The target is a YlxR domain-containing protein from Actinomycetes, and the binder is a nanobody. All structures and outcomes described here are computed predictions, and none comes from an experiment.

Target sequence: MRRHGKLEYGGQAAPLRTCVGCRIRTVKSELLRLVVVEGRVVPDPLGRLPGRGASLHPTLRCLELAERRRAFPRAFRVTGPLDATPVRAHLEGLDAD

Starting nanobody: QVQLVESGGGLVQAGGSLRLSCAASGNLGGFIVWGWYRQTPGSQRELVATIGRFRDSSAGNTNYVDSVKGRFTISGDNAKNTVYLQMSSLKPEDTAVYYCNLEDWDFSGGRVYDYWGQGTQVTVSS

A model of the two together, with the target as the first chain:
């Protein structure tokens, strides 16, 4: 339909991921990767930490949605509560700047 | 400032074992990622193993390149600010300079401070 310019043909779609907070799918590059290390949810902005990953918009609102919906244990396939303090510290540091 | 000192390299016959150590000096943050990398002449530095952990924890998340899985084990000792790479069933293909890497992750500042050792030679003869 709208195929003009240099976008395009045969290209692989950019990887999409779902924000565990608001549940909107978007391009992976707009989301913060999270992993779990010993019961704590750790931000992985460089994408280099080992472990199962989840995706979150880098905003306090999406963090609060994820916590209210109890999304982290489900996304990481673990039982019991997870401590998201490291993610909150990271997001608060972004807002302060 | 953080300085890294590697030790434990050397010459070993195929099938043998070595343990590499890397000790950090200086003040480290609450979450750190240790890494071992290796490099042969003419090639880019290759990741071998990583361990990411909180300083108040005895365990962490590990990752290995496929070619060393089951043969190499990365571990750390937070009390000594030291990471180890236990290498077993060594092959001539493991011959390389091995580099220690430390990433100090400052979550509240959104920064990662990156440190490298000078490297230690591992030579595996047939």
């Amino acid at each position: 339909m709208r195929r003009h310019g240099k976008l395009e043909y045969g290209g692989q779609a950019a990887p999409l991921r779902t924000c565990v907070g608001c549940r909107i799918r978007t391009v992976k590059s707009e989301l913060l990767r999270l992993v779990v290390v010993e019961g704590r949810v750790v931000p992985d902005p460089l994408g280099r930490l080992p472990g199962r990953g989840a995706s979150l918009h880098p905003t306090l609102r999406c963090l609060e949605l994820a916590e209210r919906r109890r999304a982290f244990p489900r996304a990481f396939r673990v039982t019991g509560p997870l401590d998201a303090t490291p993610v909150r510290a990271h997001l608060e540091g972004l807002d302060a700047d | 400032q953080v300085q890294l000192v590697e030790s434990g390299g050397g010459l070993v016959q195929a099938g043998g074992s070595l343990r590499l150590s890397c000790a950090a000096s200086g003040n480290l943050g609450g979450f750190i990622v240790w890494g071992w990398y290796r490099q042969t002449p003419g090639s880019q530095r290759e990741l071998v193993a990583t361990i990411g952990r909180f300083r108040d924890s005895s365990a962490g998340n590990t990752n290995y390149v496929d070619s060393v899985k089951g043969r190499f084990t990365i571990s750390g000792d937070n009390a000594k600010n030291t990471v180890y790479l236990q290498m077993s069933s060594l092959k001539p293909e493991d011959t390389a300079v091995y580099y220690c890497n430390l990433e100090d992750w400052d979550f509240s500042g959104g920064r990662v401070y990156d440190y490298w050792g000078q490297g230690t030679q591992v030579t595996v003869s047939s």

Residues are numbered sequentially along each chain, not by an antibody scheme. The target's site combines strand residues V37, R40, V42 and P43, loop residues including E38, D44, P45, L46, R48, L49 and P50, and a helical face running from P86 to L94.

In the starting nanobody, F31 of CDR1 and F54 of CDR2 cover target V37 and V42, while W105 and F107 of CDR3 lie on the adjoining surface. Binder D56 and E103 form salt bridges with target R40 and R48, respectively. Each candidate is made from and compared with the template, meaning the best design so far.

The first candidate, S58->T + F107->I, is predicted to be a worse binder than the template. S58 has no steady contact, but F107 rests against target V42, P43 and P86 and makes a backbone hydrogen bond to H90. Branched isoleucine may cover this patch less well than a flat ring, although the candidate cannot be placed reliably and neither edit is isolated.

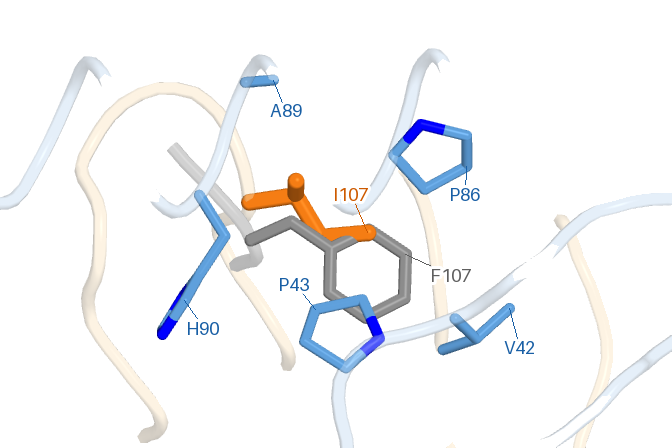
F107->I is shown with the old side chain in gray, the new one in orange, and target V42, P43, P86, A89 and H90 in blue. Each close-up shows one of several predicted models, with close polar atoms joined by dashes; a bond that most other predictions lack is treated as absent in the text.

For R55->K + F107->L + G109->T, the calculations indicate less favorable complex formation. No dependable binding geometry emerges. Of the three original residues, only F107 has steady target contacts, so this second aliphatic replacement suggests, without proving, that the aromatic ring matters.

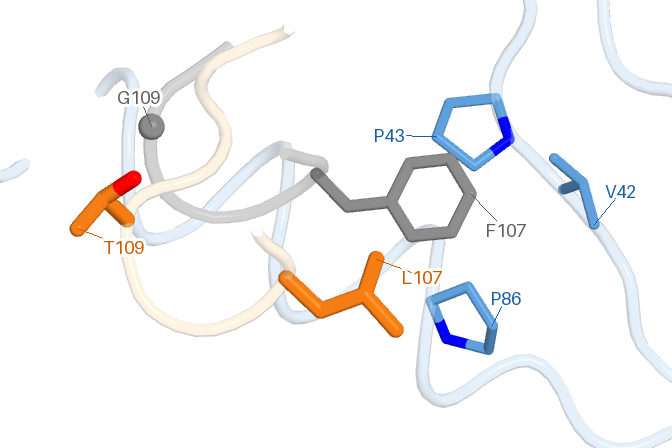
F107->L + G109->T is overlaid on the template's pose beside target V42, P43 and P86.

V33->P yields a binder expected to grip the target less firmly than the template does. V33 in CDR1 only grazes target L49, and the proline variant's placement is uncertain. So light a contact explains little, but proline restricts the backbone and removes an amide hydrogen, which may disturb the nanobody's own shape.

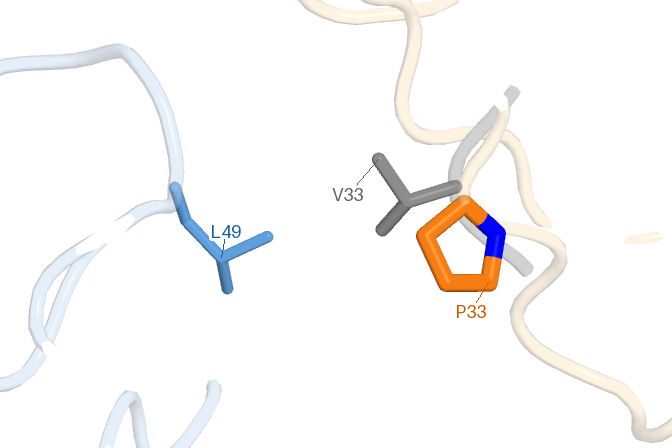
V33->P is shown beside target L49.

For E103->L + W105->M, the predicted call is no real difference, and the template stays. Leucine lies against target R48 without the salt bridge, and methionine makes only glancing contacts where tryptophan covered target D44, P45 and L49. Binder N61 also lets go of target P50. These losses may be offset as binder D114 takes up a salt bridge with R48 and binder V112 settles onto target P45.

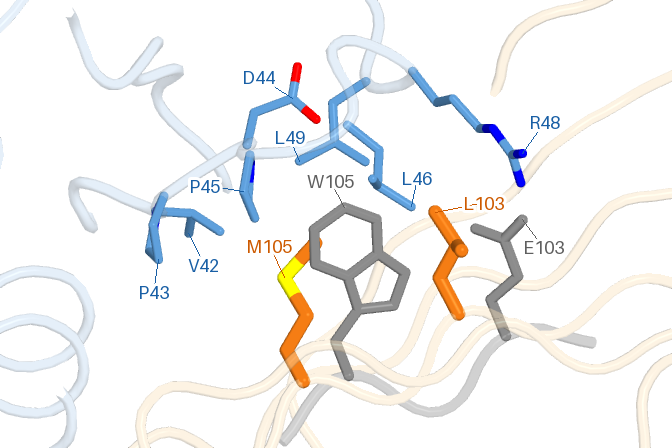
E103->L + W105->M is shown with target V42, P43, D44, P45, L46, R48 and L49.

The computed binding call for F31->Y + A59->N is a loss. F31 sits among target V37, V42 and L49, whereas A59 in CDR2 merely brushes target E38. A tyrosine hydroxyl could be costly to bury among those nonpolar groups, but the candidate has no trustworthy pose and either edit may be responsible.

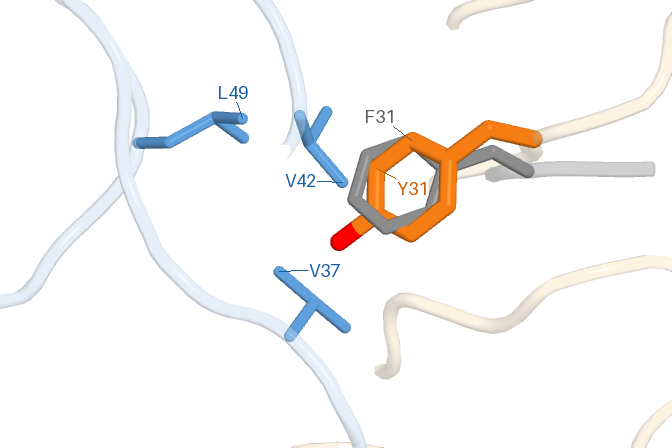
F31->Y is shown with target V37, V42 and L49.

The G52->A + D104->N + G109->K candidate is predicted to be a far better binder and becomes the template. G52 in CDR2 hardly reaches target V37, while alanine rests on target P50, plausibly filling a small nonpolar gap. Positions 104 and 109 have no steady contact before or after, though their edits make CDR3 more positive. The new alanine contact is suggestive, but the gain belongs to the three edits together.

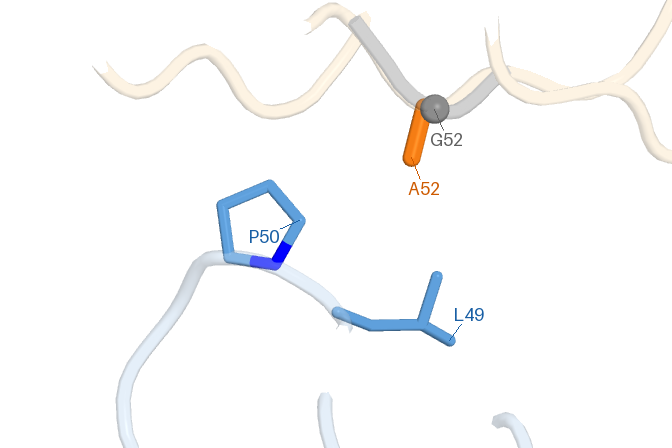
G52->A is shown beside target L49 and P50.

The calculations indicate that W105->F favors complex formation, and the edit is carried forward. In the template, tryptophan leans on target L49, whereas phenylalanine only skims P43, P45 and L49. The smaller ring may let its neighbors settle differently: binder V33 now meets target L49, and binder E103 meets target L46. There are apparent costs, since E103 also approaches the like-charged target D44, and binder S57 and N61 lose contacts with target E38 and P50, respectively.

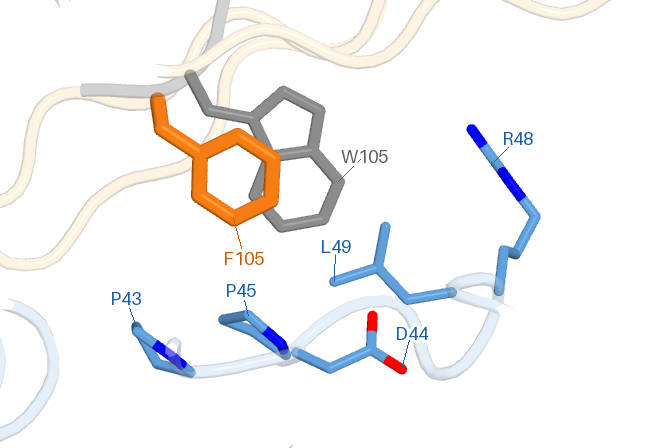
W105->F is shown with target P43, D44, P45, R48 and L49.

R53->I + E103->Q yields a binder modelled to grip more firmly, making it the new template. Position 53 in CDR2 gives up only a faint contact with target E38. Glutamine at 103 keeps the contact with target L46 and sheds both the repulsion from D44 and the salt bridge to R48. That trade may pay because binder D114 and N101 engage R48 in this design, though the contribution of R53->I cannot be separated.

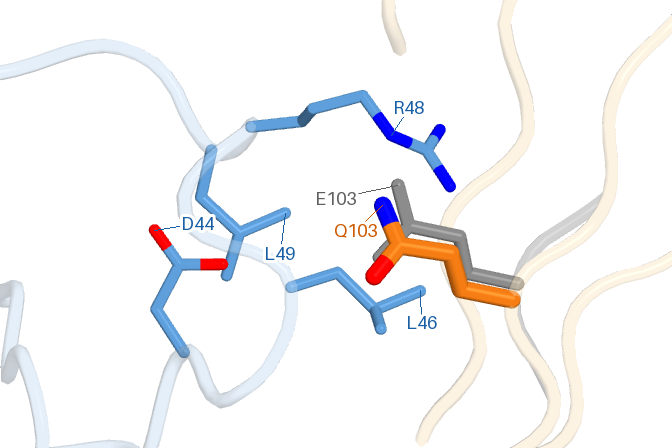
E103->Q is shown with target D44, L46, R48 and L49.

For D114->I, the predicted call is far worse. Isoleucine preserves this CDR3 position's contact with target L46 but cannot form the salt bridge to R48. Binder N101 also loses its hydrogen bond to that arginine, and binder Q103 and F105 lose packing, although F31 gains contact with target L49. This single edit suggests that the charge pair anchors the surrounding loop.

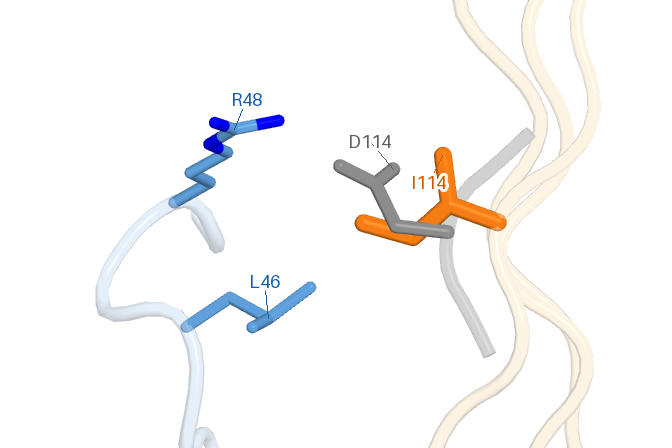
D114->I is shown beside target L46 and R48.

The computed binding call for R55->K is essentially no change, so the template is kept. Neither side chain at this CDR2 position holds a contact with the target, and the positive charge is conserved. Binder F105 slips off target P43 at no evident cost.

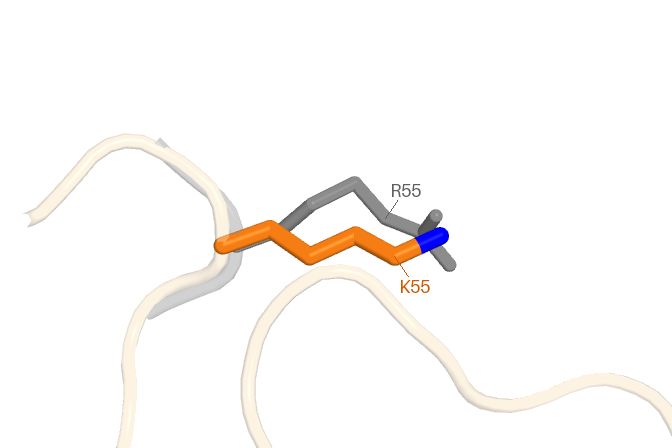
R55->K is shown with no target residue close enough to draw.

The I32->V + R55->K candidate is predicted to bind about as well as the template and is not adopted. Neither position, in CDR1 and CDR2 respectively, engages the target steadily before or after, which probably explains why these conservative edits are tolerated.

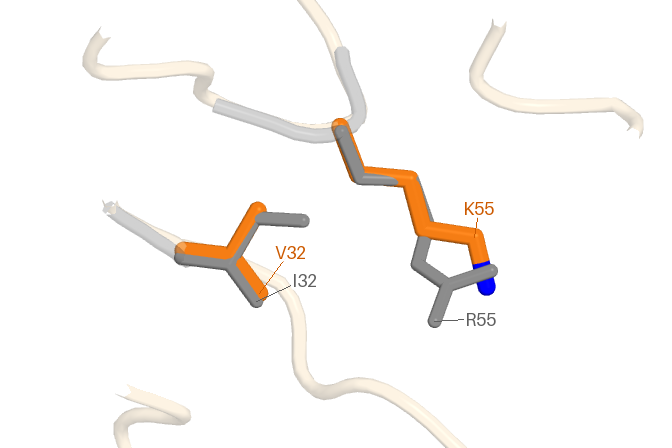
I32->V + R55->K is shown with no target residue within drawing range.

The calculations indicate that Q103->Y + G110->L + D114->S strongly disfavors complex formation. In the template, Q103 and D114 both touch target L46, D114 pairs with target R48, and G110 lies lightly against the target helix. The candidate has no reliable pose from which to read new contacts. Losing the aspartate is a likely cause, given D114->I, and the two bulkier side chains may add crowding.

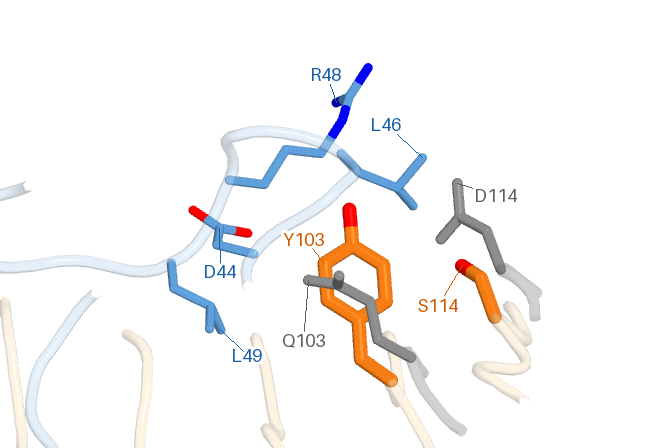
Q103->Y + D114->S is shown with target D44, L46, R48 and L49.

F105->V + K109->N yields a binder expected to grip far less firmly. Position 105 moves from target P43 to V42 and L49, while the faint contacts of position 109 move from target G93, L94 and D97 to A89 and H90. The nanobody shifts and, despite some new contacts, binder F31 loses target V42 and binder F54 loses both R40 and V42. Disruption of this aromatic cover plausibly accounts for the decline.

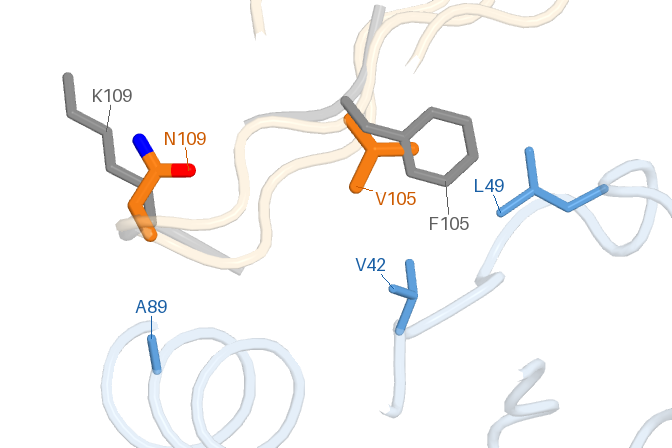
F105->V + K109->N is shown with target V42, L49 and A89, the template overlaid on the candidate's pose.

For F54->L + N101->Q + F105->L, the predicted call is far worse. F54 spans target V37, R40, V42 and P86, but its replacement rests only on E38. Glutamine at 101 loses the hydrogen bond to target R48, and leucine at 105 moves to target V42 and L49, as valine did. The pose shifts, breaking the links from binder D56 and S57 to target R40 and E38. The rings may help hold the nanobody in register, though no edit can be singled out.

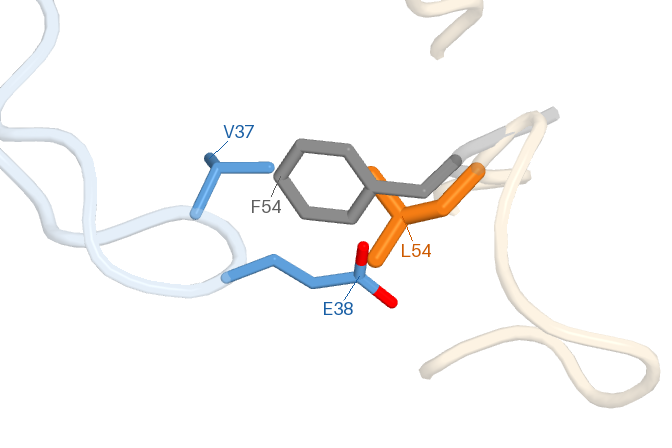
F54->L is shown with target V37 and E38, the template overlaid on the candidate's pose.

The computed binding call for D56->L + G110->D is a large loss. Leucine cannot keep the salt bridge from CDR2 to target R40, and aspartate adds bulk and charge where glycine just reaches target H90, G93 and L94. Either could be harmful, and the candidate's position on the target is unresolved.

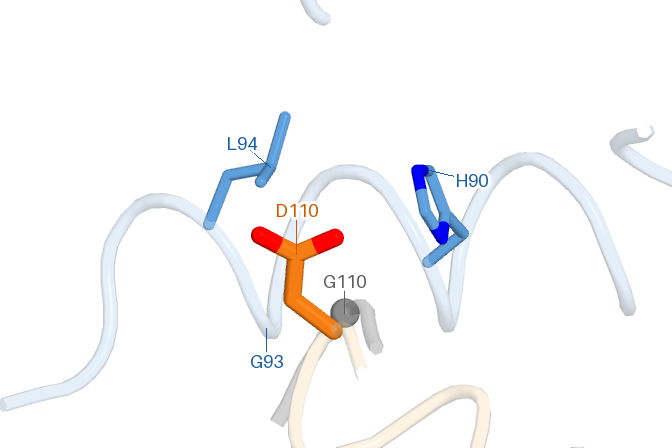
G110->D is shown beside target H90, G93 and L94.

The G29->F candidate is predicted to be about as good a binder as the template, which is retained. This CDR1 position makes no lasting contact as either glycine or phenylalanine, so the added ring apparently finds nothing to cover. Binder F105 again loses its contact with target P43 without a clear penalty.

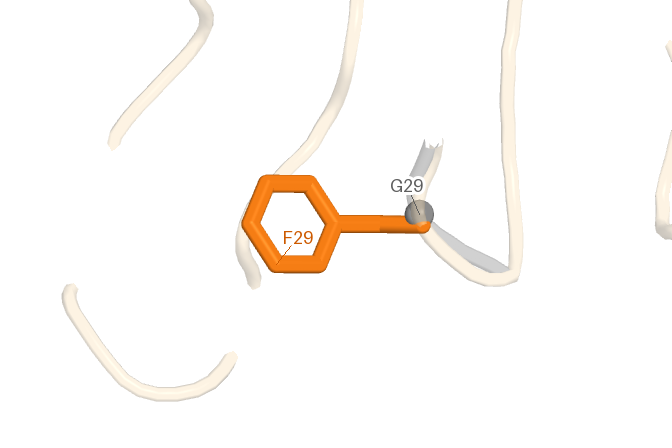
G29->F is shown with no target residue near enough to draw.

The best design overall carries G52->A + R53->I + E103->Q + D104->N + W105->F + G109->K. It is predicted to bind far better than the starting nanobody, and its interface is modelled with confidence.

Final nanobody: QVQLVESGGGLVQAGGSLRLSCAASGNLGGFIVWGWYRQTPGSQRELVATIAIFRDSSAGNTNYVDSVKGRFTISGDNAKNTVYLQMSSLKPEDTAVYYCNLQNFDFSKGRVYDYWGQGTQVTVSS

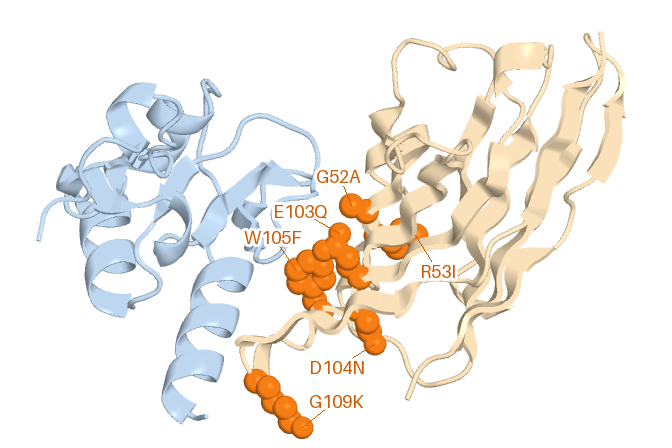
The final complex is shown with the target in pale blue, the binder in pale orange, and the side chains that differ from the start as orange spheres.

Against this target, the predictions favor aromatic cover of the nonpolar surface: binder F31 and F54 over target V37 and V42, and binder F107 against target P43, P86, A89 and H90. They also favor acidic partners for the two arginines, with binder D56 facing target R40 and, on firmer evidence, binder D114 facing target R48. Hydrogen bonds from binder N101 to target R48 and from binder S57 to target E38 accompany these pairs. At binder position 105, phenylalanine is preferred to tryptophan. Alanine at 52 and neutral glutamine at 103 also appear to suit the site, though each is supported only in combination with other edits.

The predictions argue most directly against replacing binder D114 with a nonpolar residue or placing proline at 33. Combined edits further caution against aliphatic replacements at binder positions 54 and 107, valine or leucine at 105, tyrosine at 31, loss of the acid at 56, and bulk or charge at 110. The edits tried at 29, 32 and 55, which lack steady contact with the target, offer no predicted gain.